# Side-chain replacements in a minibinder against a Bacillales DNA methyltransferase

A tyrosine on a β-strand marked this site on the target, a DNA methyltransferase from Bacillales (the sequence shown may be a single domain of it). Beside it ran a helix bearing small hydrophobic side chains among arginines and lysines. Every structure and binding outcome described here was computed, and none was measured.

Target sequence: MRVIAGEHKGRALKAVPNQLTRPTTDKVKESLFSVLGPFFDGGECLDLFAGSGGLGIEALSRGMTHCIFVDKQGKAVETIKQNLTTLRLTDNSEVYRNDALRALKAVVKREKQFDLIFLDPPYHKMSYEGLLEQISEAGILGADGRIVCEHDAKKELPEFIAGLQAVKQDVYGNTTAITIYQAAREDE

Starting design, an 87-residue minibinder: EPVSVEEAARILNALLDWAEENFPEVPYMVGTRGDKLVIELDGHTLLFDAETQTGVHYDPDGNSVPVDFDELVRRAIEVIEEFVRRN

The predicted pose of the binder on its target:
């Protein structure tokens, strides 16, 4: 697993030991960030199910200013911290051990907005619709912000939910889908 | 006596486990911001630098009070308790 592009291109990333969830592949990251960027001129990221930190680290490498990484597993948090230290990204980062819903409530209290929010919950534990509703209602998505949902290809996510509109849906190898949401734009 | 970064992290993780078990609705995060240990808690921010043995408690309005580690933990518990009384 590696950083695909940007300042840290080609750098290896450590995987989480004994991970129960599938990490995002280099191919999926390359395709995703070609749509999102491919490069950024600053911005704030939130990675609520960060795993090894692969998505948030890729965003930082491509020009995002700051990323908050959240994972419930202590081994994931350790892996994220190791990767950030190796890449000298600790000053661009916050890393928290918590479940995503509790972390989301805490983030709302900070009155901070994000340009990229990554959602990759364990496929059987969490409602994507519920997370999307909470994020939209909390007002933490910036005006041009995007929510990136990585989900099972068999799970169909709504085109419209809570004022958000799906602007991209892609499927990889019949197993993984990416759906990207923005604030819905009527009359544009 | 100075608290090591490892001991401070262990104590803060124990506080997290206690809060998760007893008050699952409290909006908090425990982790790191750069090299500092941090608790984000119902709009409060509590930071601790184990290298300098100094910490700061920021309230939701941004006012700050310097604290040592024991006072940081005590203040975190007080914020949780106030949240529970309010809700």
């Amino acid at each position: 697993m590696r950083v695909i592009a940007g300042e840290h291109k080609g750098r290896a990333l450590k995987a989480v030991p004994n991970q129960l969830t599938r990490p995002t592949t280099d191919k999926v990251k390359e395709s995703l960030f070609s749509v999102l960027g491919p490069f950024f001129d600053g911005g704030e990221c939130l990675d609520l199910f960060a795993g090894s930190g692969g998505l948030g680290i890729e965003a930082l490498s491509r020009g995002m200013t700051h990323c908050i990484f959240v994972d419930k597993q202590g081994k994931a948090v350790e892996t994220i911290k190791q990767n950030l230290t190796t890449l000298r990204l600790t000053d661009n980062s916050e890393v928290y051990r918590n479940d995503a819903l509790r972390a989301l409530k805490a983030v709302v209290k900070r009155e901070k907005q994000f340009d990229l929010i990554f959602l990759d919950p364990p496929y059987h534990k969490m409602s994507y619709e519920g997370l999307l509703e909470q994020i939209s209602e909390a007002g933490i998505l910036g005006a041009d912000g995007r929510i990136v949902c990585e989900h099972d290809a068999k799970k169909e996510l709504p085109e419209f939910i809570a004022g958000l509109q799906a602007v991209k849906q892609d499927v990889y190898g019949n197993t993984t889908a990416i759906t990207i949401y923005q604030a819905a734009r009527e009359d544009e | 006596e100075p608290v090591s970064v490892e001991e401070a992290a262990r104590i803060l993780n124990a506080l997290l486990d206690w809060a998760e078990e007893n008050f699952p609705e409290v909006p908090y995060m425990v982790g790191t911001r750069g090299d500092k240990l941090v608790i984000e808690l119902d709009g409060h921010t509590l930071l601790f630098d184990a290298e300098t043995q100094t910490g700061v408690h920021y309230d939701p309005d941004g006012n700050s009070v310097p604290v040592d580690f024991d006072e940081l933990v005590r203040r975190a518990i007080e914020v949780i308790e106030e949240f529970v009384r309010r809700n």

In the starting model, binder residues V30, T32 and G34 formed main-chain hydrogen bonds with R97, V95 and S93 of the target strand. Binder M29 lay against the tyrosine, Y96, and against A103, A106 and V107 of the target helix. The loop before the binder's first strand offered its backbone to target R102, while binder D17, R33, E40 and D42 formed salt bridges with target R97, E94, R110 and K109, respectively.

Each variant was made from the working design, meaning the highest-ranked design up to that point, and was compared with it.

## N13D

The replacement N13D, in the binder's first helix, was predicted to be neutral. The asparagine had only grazed target R97, whereas the aspartate formed a salt bridge with it. That arginine already had an acidic partner in binder D17, so another may have added little. The working design kept N13.

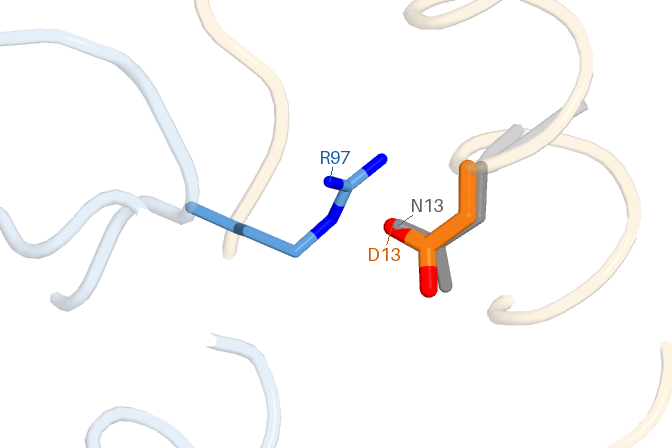
Binder replacement N13D beside target R97, with the old side chain in gray, the new one in orange and the target in blue. Here and below, any dashes link polar atoms that lie close in one sampled model; only those that persist from model to model count as bonds in the text.

## M29Y

With M29Y in the binder's first strand, the variant ranked far lower. The methionine had nestled among target Y96, A103, A106 and V107, but with tyrosine the binder could not be placed reliably. A flexible, nonpolar chain probably suited this space between strand and helix better than a rigid ring tipped with a hydroxyl. M29 was retained.

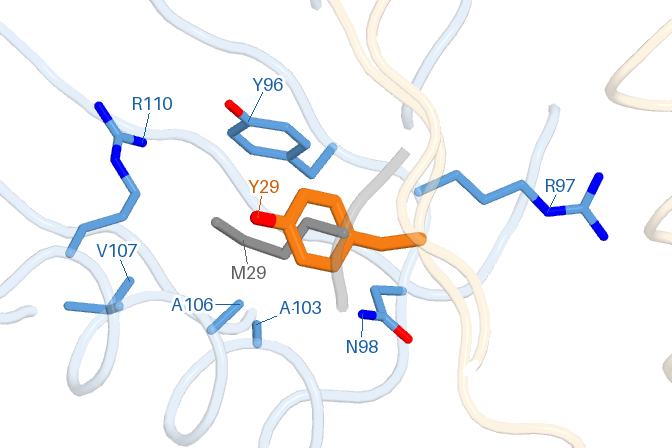
Binder replacement M29Y among target residues including Y96, A103, A106 and V107.

## G31Y

The predicted effect of G31Y, in the loop after the binder's first strand, was strongly negative. The glycine had made only glancing contact with target V95 and Y96, and the variant gave no trustworthy model of the complex. Position 31 lay within the stretch that paired with the target's backbone, where a large side chain could plausibly hold the chains apart. The glycine stayed.

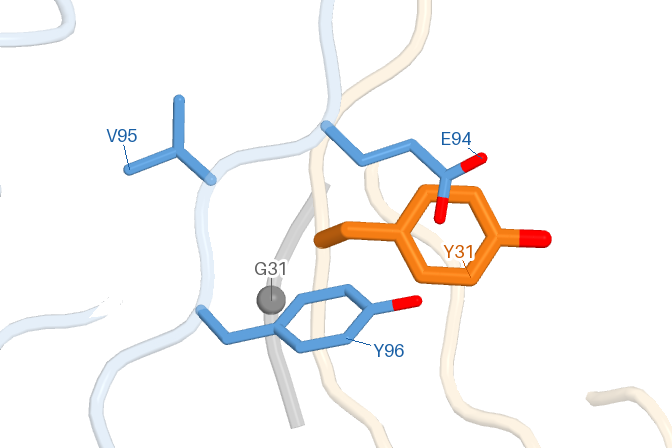
Binder replacement G31Y alongside target E94, V95 and Y96.

## Y28M and E40Q

A variant combining Y28M in the binder's first strand with E40Q in its second outperformed the working design in silico by a wide margin. At position 28, methionine preserved the backbone hydrogen bond to target N98 but gave up the tyrosine's packing and hydrogen bond with target R102. At position 40, glutamine still rested against target Y96 and R110. It lost the salt bridge to R110, gained a hydrogen bond to Y96 and removed a negative charge from the vicinity of target E94.

Relief of that repulsion, together with the new hydrogen bond, offered one explanation. Neither replacement was tried alone, however, so the gain could be credited only to the pair. Both entered the working design.

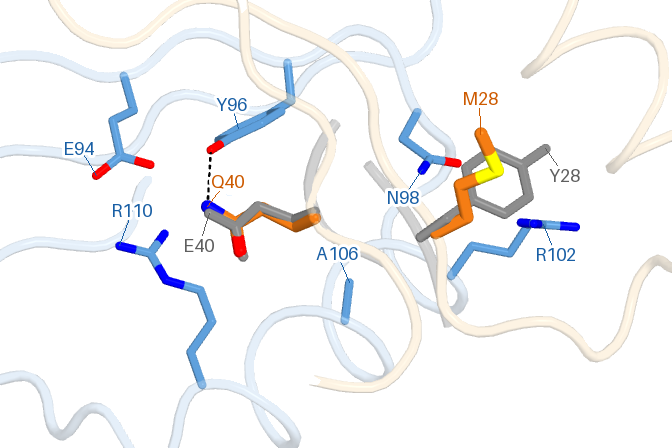
Binder replacements E40Q and Y28M with target E94, Y96, N98, R102, A106 and R110.

## E25D and Q40F

Pairing E25D, in the loop before the binder's first strand, with Q40F gave a variant that was predicted to bind worse. The shorter aspartate lost the salt bridge to target K105 and only brushed that residue and R102. Phenylalanine still lay against target Y96 and R110 but could not reproduce the glutamine's hydrogen bond to Y96. A main-chain hydrogen bond also appeared between binder G34 and target T90. Either lost interaction could have contributed to the decline, and neither replacement was kept.

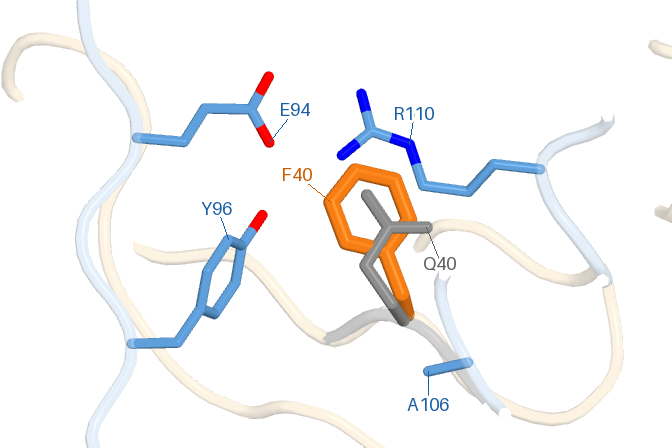
Binder replacement Q40F near target E94, Y96, A106 and R110.

## E25A and R33I

Two loop replacements in the binder, E25A and R33I, together left the ranking about the same. Alanine gave up the salt bridge to target K105. Isoleucine stayed in contact with target E94, shedding both the arginine's salt bridge to it and a positive charge near target R110.

Elsewhere, binder N13 gained a hydrogen bond to target R97, binder R86 came near the similarly charged target K109, and binder G34 lost its main-chain bond to target S93. Gains and losses may have cancelled, but neither salt bridge appeared indispensable in this combination. The working design was unchanged.

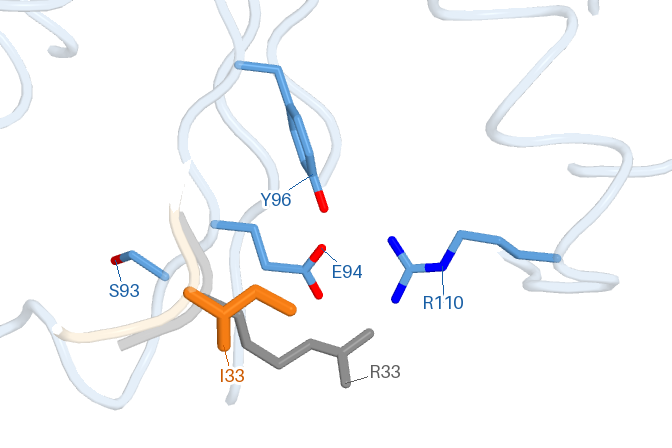
Binder replacement R33I with target S93, E94, Y96 and R110.

## V26W

V26W, in the loop leading into the binder's first strand, was predicted to be strongly deleterious. Valine and tryptophan both made a backbone hydrogen bond to target R102, so the contacts did not explain the result. The bulky indole may have been hard to accommodate within the binder's own loop. V26 remained.

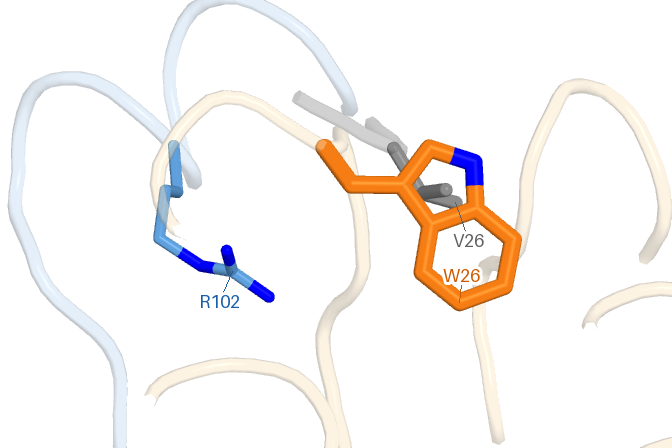
Binder replacement V26W next to target R102.

## V30Y

The variant carrying V30Y in the binder's first strand underperformed in silico. In the working design's model, the valine lay only loosely against target V95, Y96 and R97. The tyrosine made a main-chain hydrogen bond with R97, but binder P24 lost its backbone bond to target R102. The larger residue may have shifted the binder in a way that helped the strand at the loop's expense. It was not carried forward.

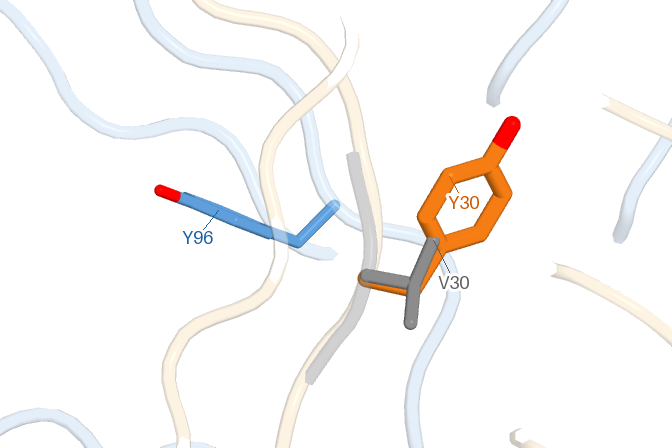
Binder replacement V30Y beside target Y96.

## M28D

After the replacement M28D in its first strand, the binder was predicted to bind far worse. The backbone hydrogen bond to target N98 persisted and the aspartate added a salt bridge to target R102, so the contacts alone would have suggested an improvement. Possible costs included stripping water from a charged group, losing nonpolar bulk and placing a poor strand former in a strand. The working design kept M28.

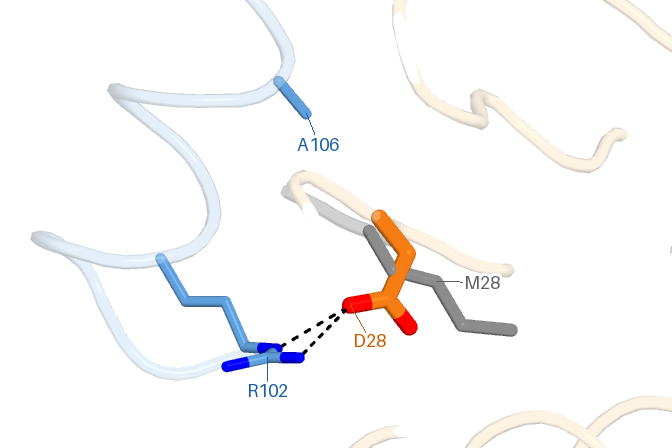
Binder replacement M28D with target R102 and A106.

## R33K

The predicted effect of R33K, in the loop between the binder's first and second strands, was positive. Lysine still leaned on target E94 and still carried a positive charge near target R110, but it lacked the arginine's salt bridge to E94. These contacts did not account for the gain. Along with the earlier isoleucine variant, the result suggested that an ion pair mattered little here. K33 joined the working design.

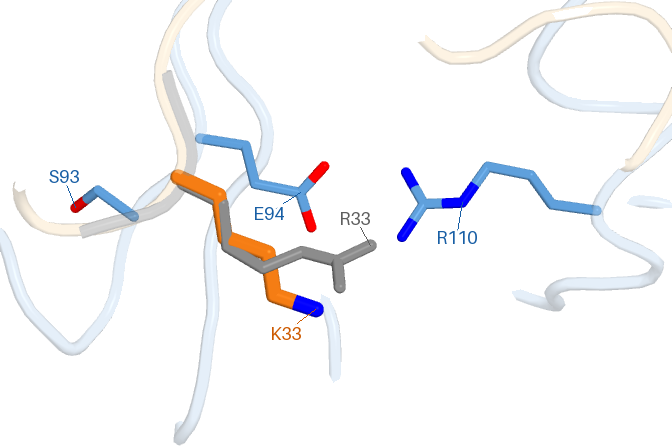
Binder replacement R33K near target S93, E94 and R110.

## M29Y

Applied to a working design that now held M28, K33 and Q40, M29Y was predicted to be highly deleterious. The methionine had been seated against target Y96, A103 and A106, and tyrosine once more left the binder without a dependable placement. The same outcome in two backgrounds strengthened the inference that the ring fitted this hydrophobic patch poorly. Methionine stayed.

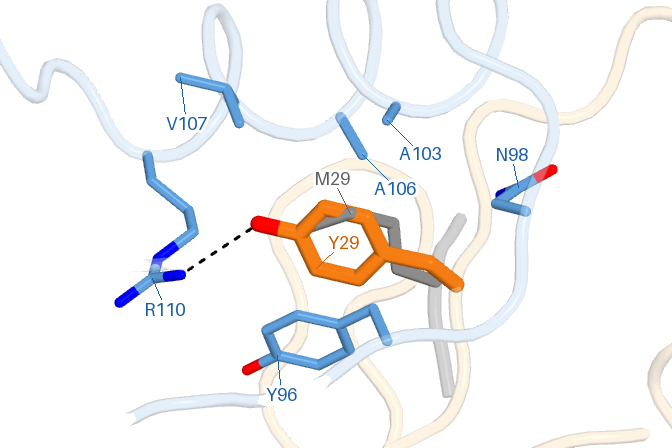
Binder replacement M29Y with target Y96, N98, A103, A106, V107 and R110.

## G31F

Introducing G31F into the binder's loop produced a variant that ranked far lower. Where glycine had skimmed target V95 and Y96, phenylalanine yielded no reliable arrangement of the two proteins. Because tyrosine had behaved alike, its hydroxyl was unlikely to have been the cause. Ring bulk or the loss of glycine's backbone freedom fitted both results, and G31 was retained.

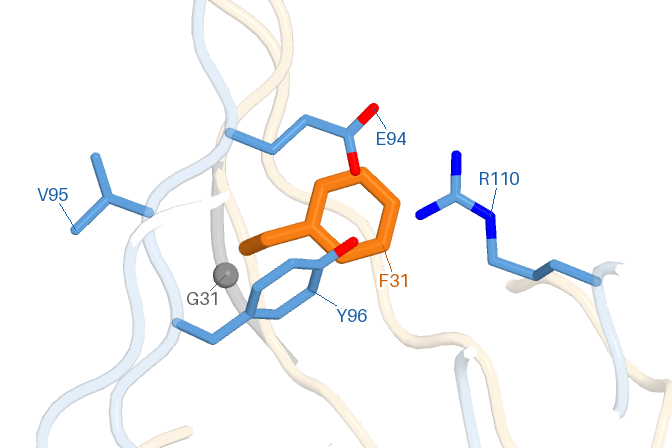
Binder replacement G31F alongside target E94, V95, Y96 and R110.

## N63R

N63R, in the binder's fifth strand, was predicted to be neutral. Neither side chain made a persistent contact with the target, which probably explained why the added length and charge had so little effect. The replacement was not adopted.

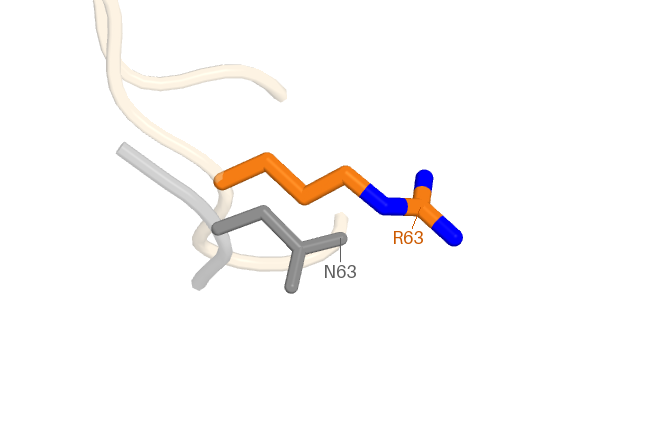
Binder replacement N63R, with no target residue near enough to be drawn.

## T32V

With T32V in the loop after the binder's first strand, the variant ranked about level with the working design. Valine, similar in shape to threonine but lacking its hydroxyl, preserved the contact with target K81 and the main-chain hydrogen bond with target V95, and added some packing against V95. The shared shape and backbone bond may have mattered more than polarity. T32 stayed.

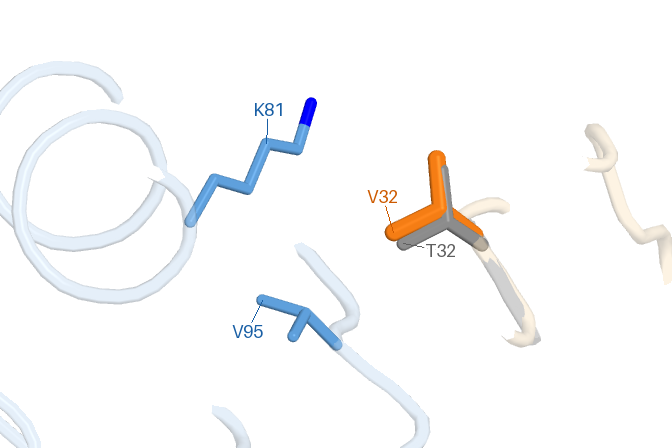
Binder replacement T32V with target K81 and V95.

## E20N

The variant with E20N in the binder's first helix was predicted to bind better. The glutamate had lain against target R102 and formed a salt bridge with it, whereas asparagine hydrogen-bonded to both target N98 and R102. Along the same helix, binder N13 gained backbone and side-chain hydrogen bonds to target R97, and binder L16 settled against that arginine.

A shorter, neutral side chain able to both donate and accept hydrogen bonds may have let the helix seat more closely. The glutamate had also been near target D99 in the starting model, so reduced repulsion was another possibility. N20 was carried forward.

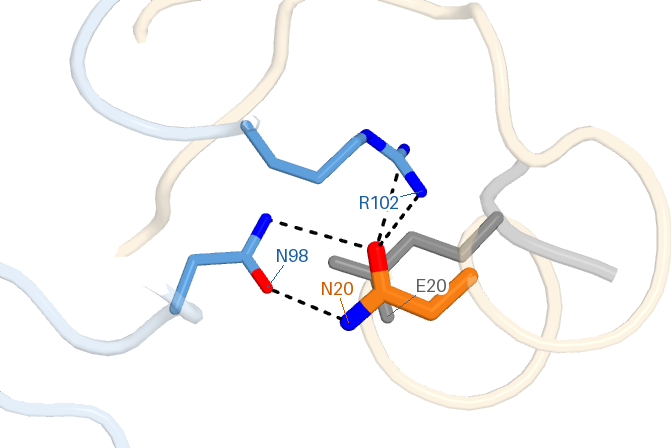
Binder replacement E20N beside target N98 and R102.

## The final design

The best design overall carried E20N, Y28M, R33K and E40Q. It ranked far higher than the starting design, and its interface was predicted with confidence.

Final sequence: EPVSVEEAARILNALLDWANENFPEVPMMVGTKGDKLVIQLDGHTLLFDAETQTGVHYDPDGNSVPVDFDELVRRAIEVIEEFVRRN

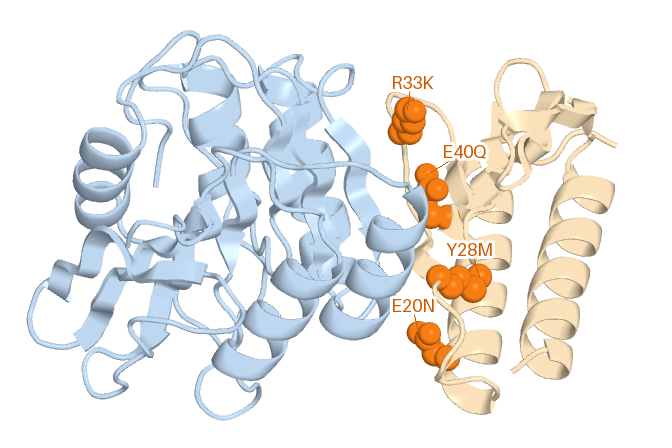
The whole final complex, with the target in pale blue, the binder in pale orange and the side chains that differ from the start as orange spheres.

## What the predictions favored at this site

The predictions favored a binder that paired its backbone with the target strand and covered the hydrophobic patch beside it. Binder M28, V30, T32 and G34 supplied backbone hydrogen bonds along target S93 to N98, with glycine preferred at position 31. The flexible binder M29 fitted against target Y96, A103, A106 and V107, supported by binder V38 on the tyrosine and P27 on the helix. The backbone of binder P24 and V26 held target R102.

Around this core, the preferred binder side chains were asparagine at 20, lysine at 33 and, as a pair, methionine at 28 and glutamine at 40. Binder D17, E25 and D42 retained salt bridges to target R97, K105 and K109, although their individual value was not isolated.

Despite the site's many basic residues, the predictions did not reward extra salt bridges: aspartate was neutral at binder position 13 and strongly deleterious at 28, and every improved variant gave up an ion pair. Besides that aspartate at 28, they argued most clearly against aromatic replacements at binder positions 26, 29 and 31, and less severely at 30.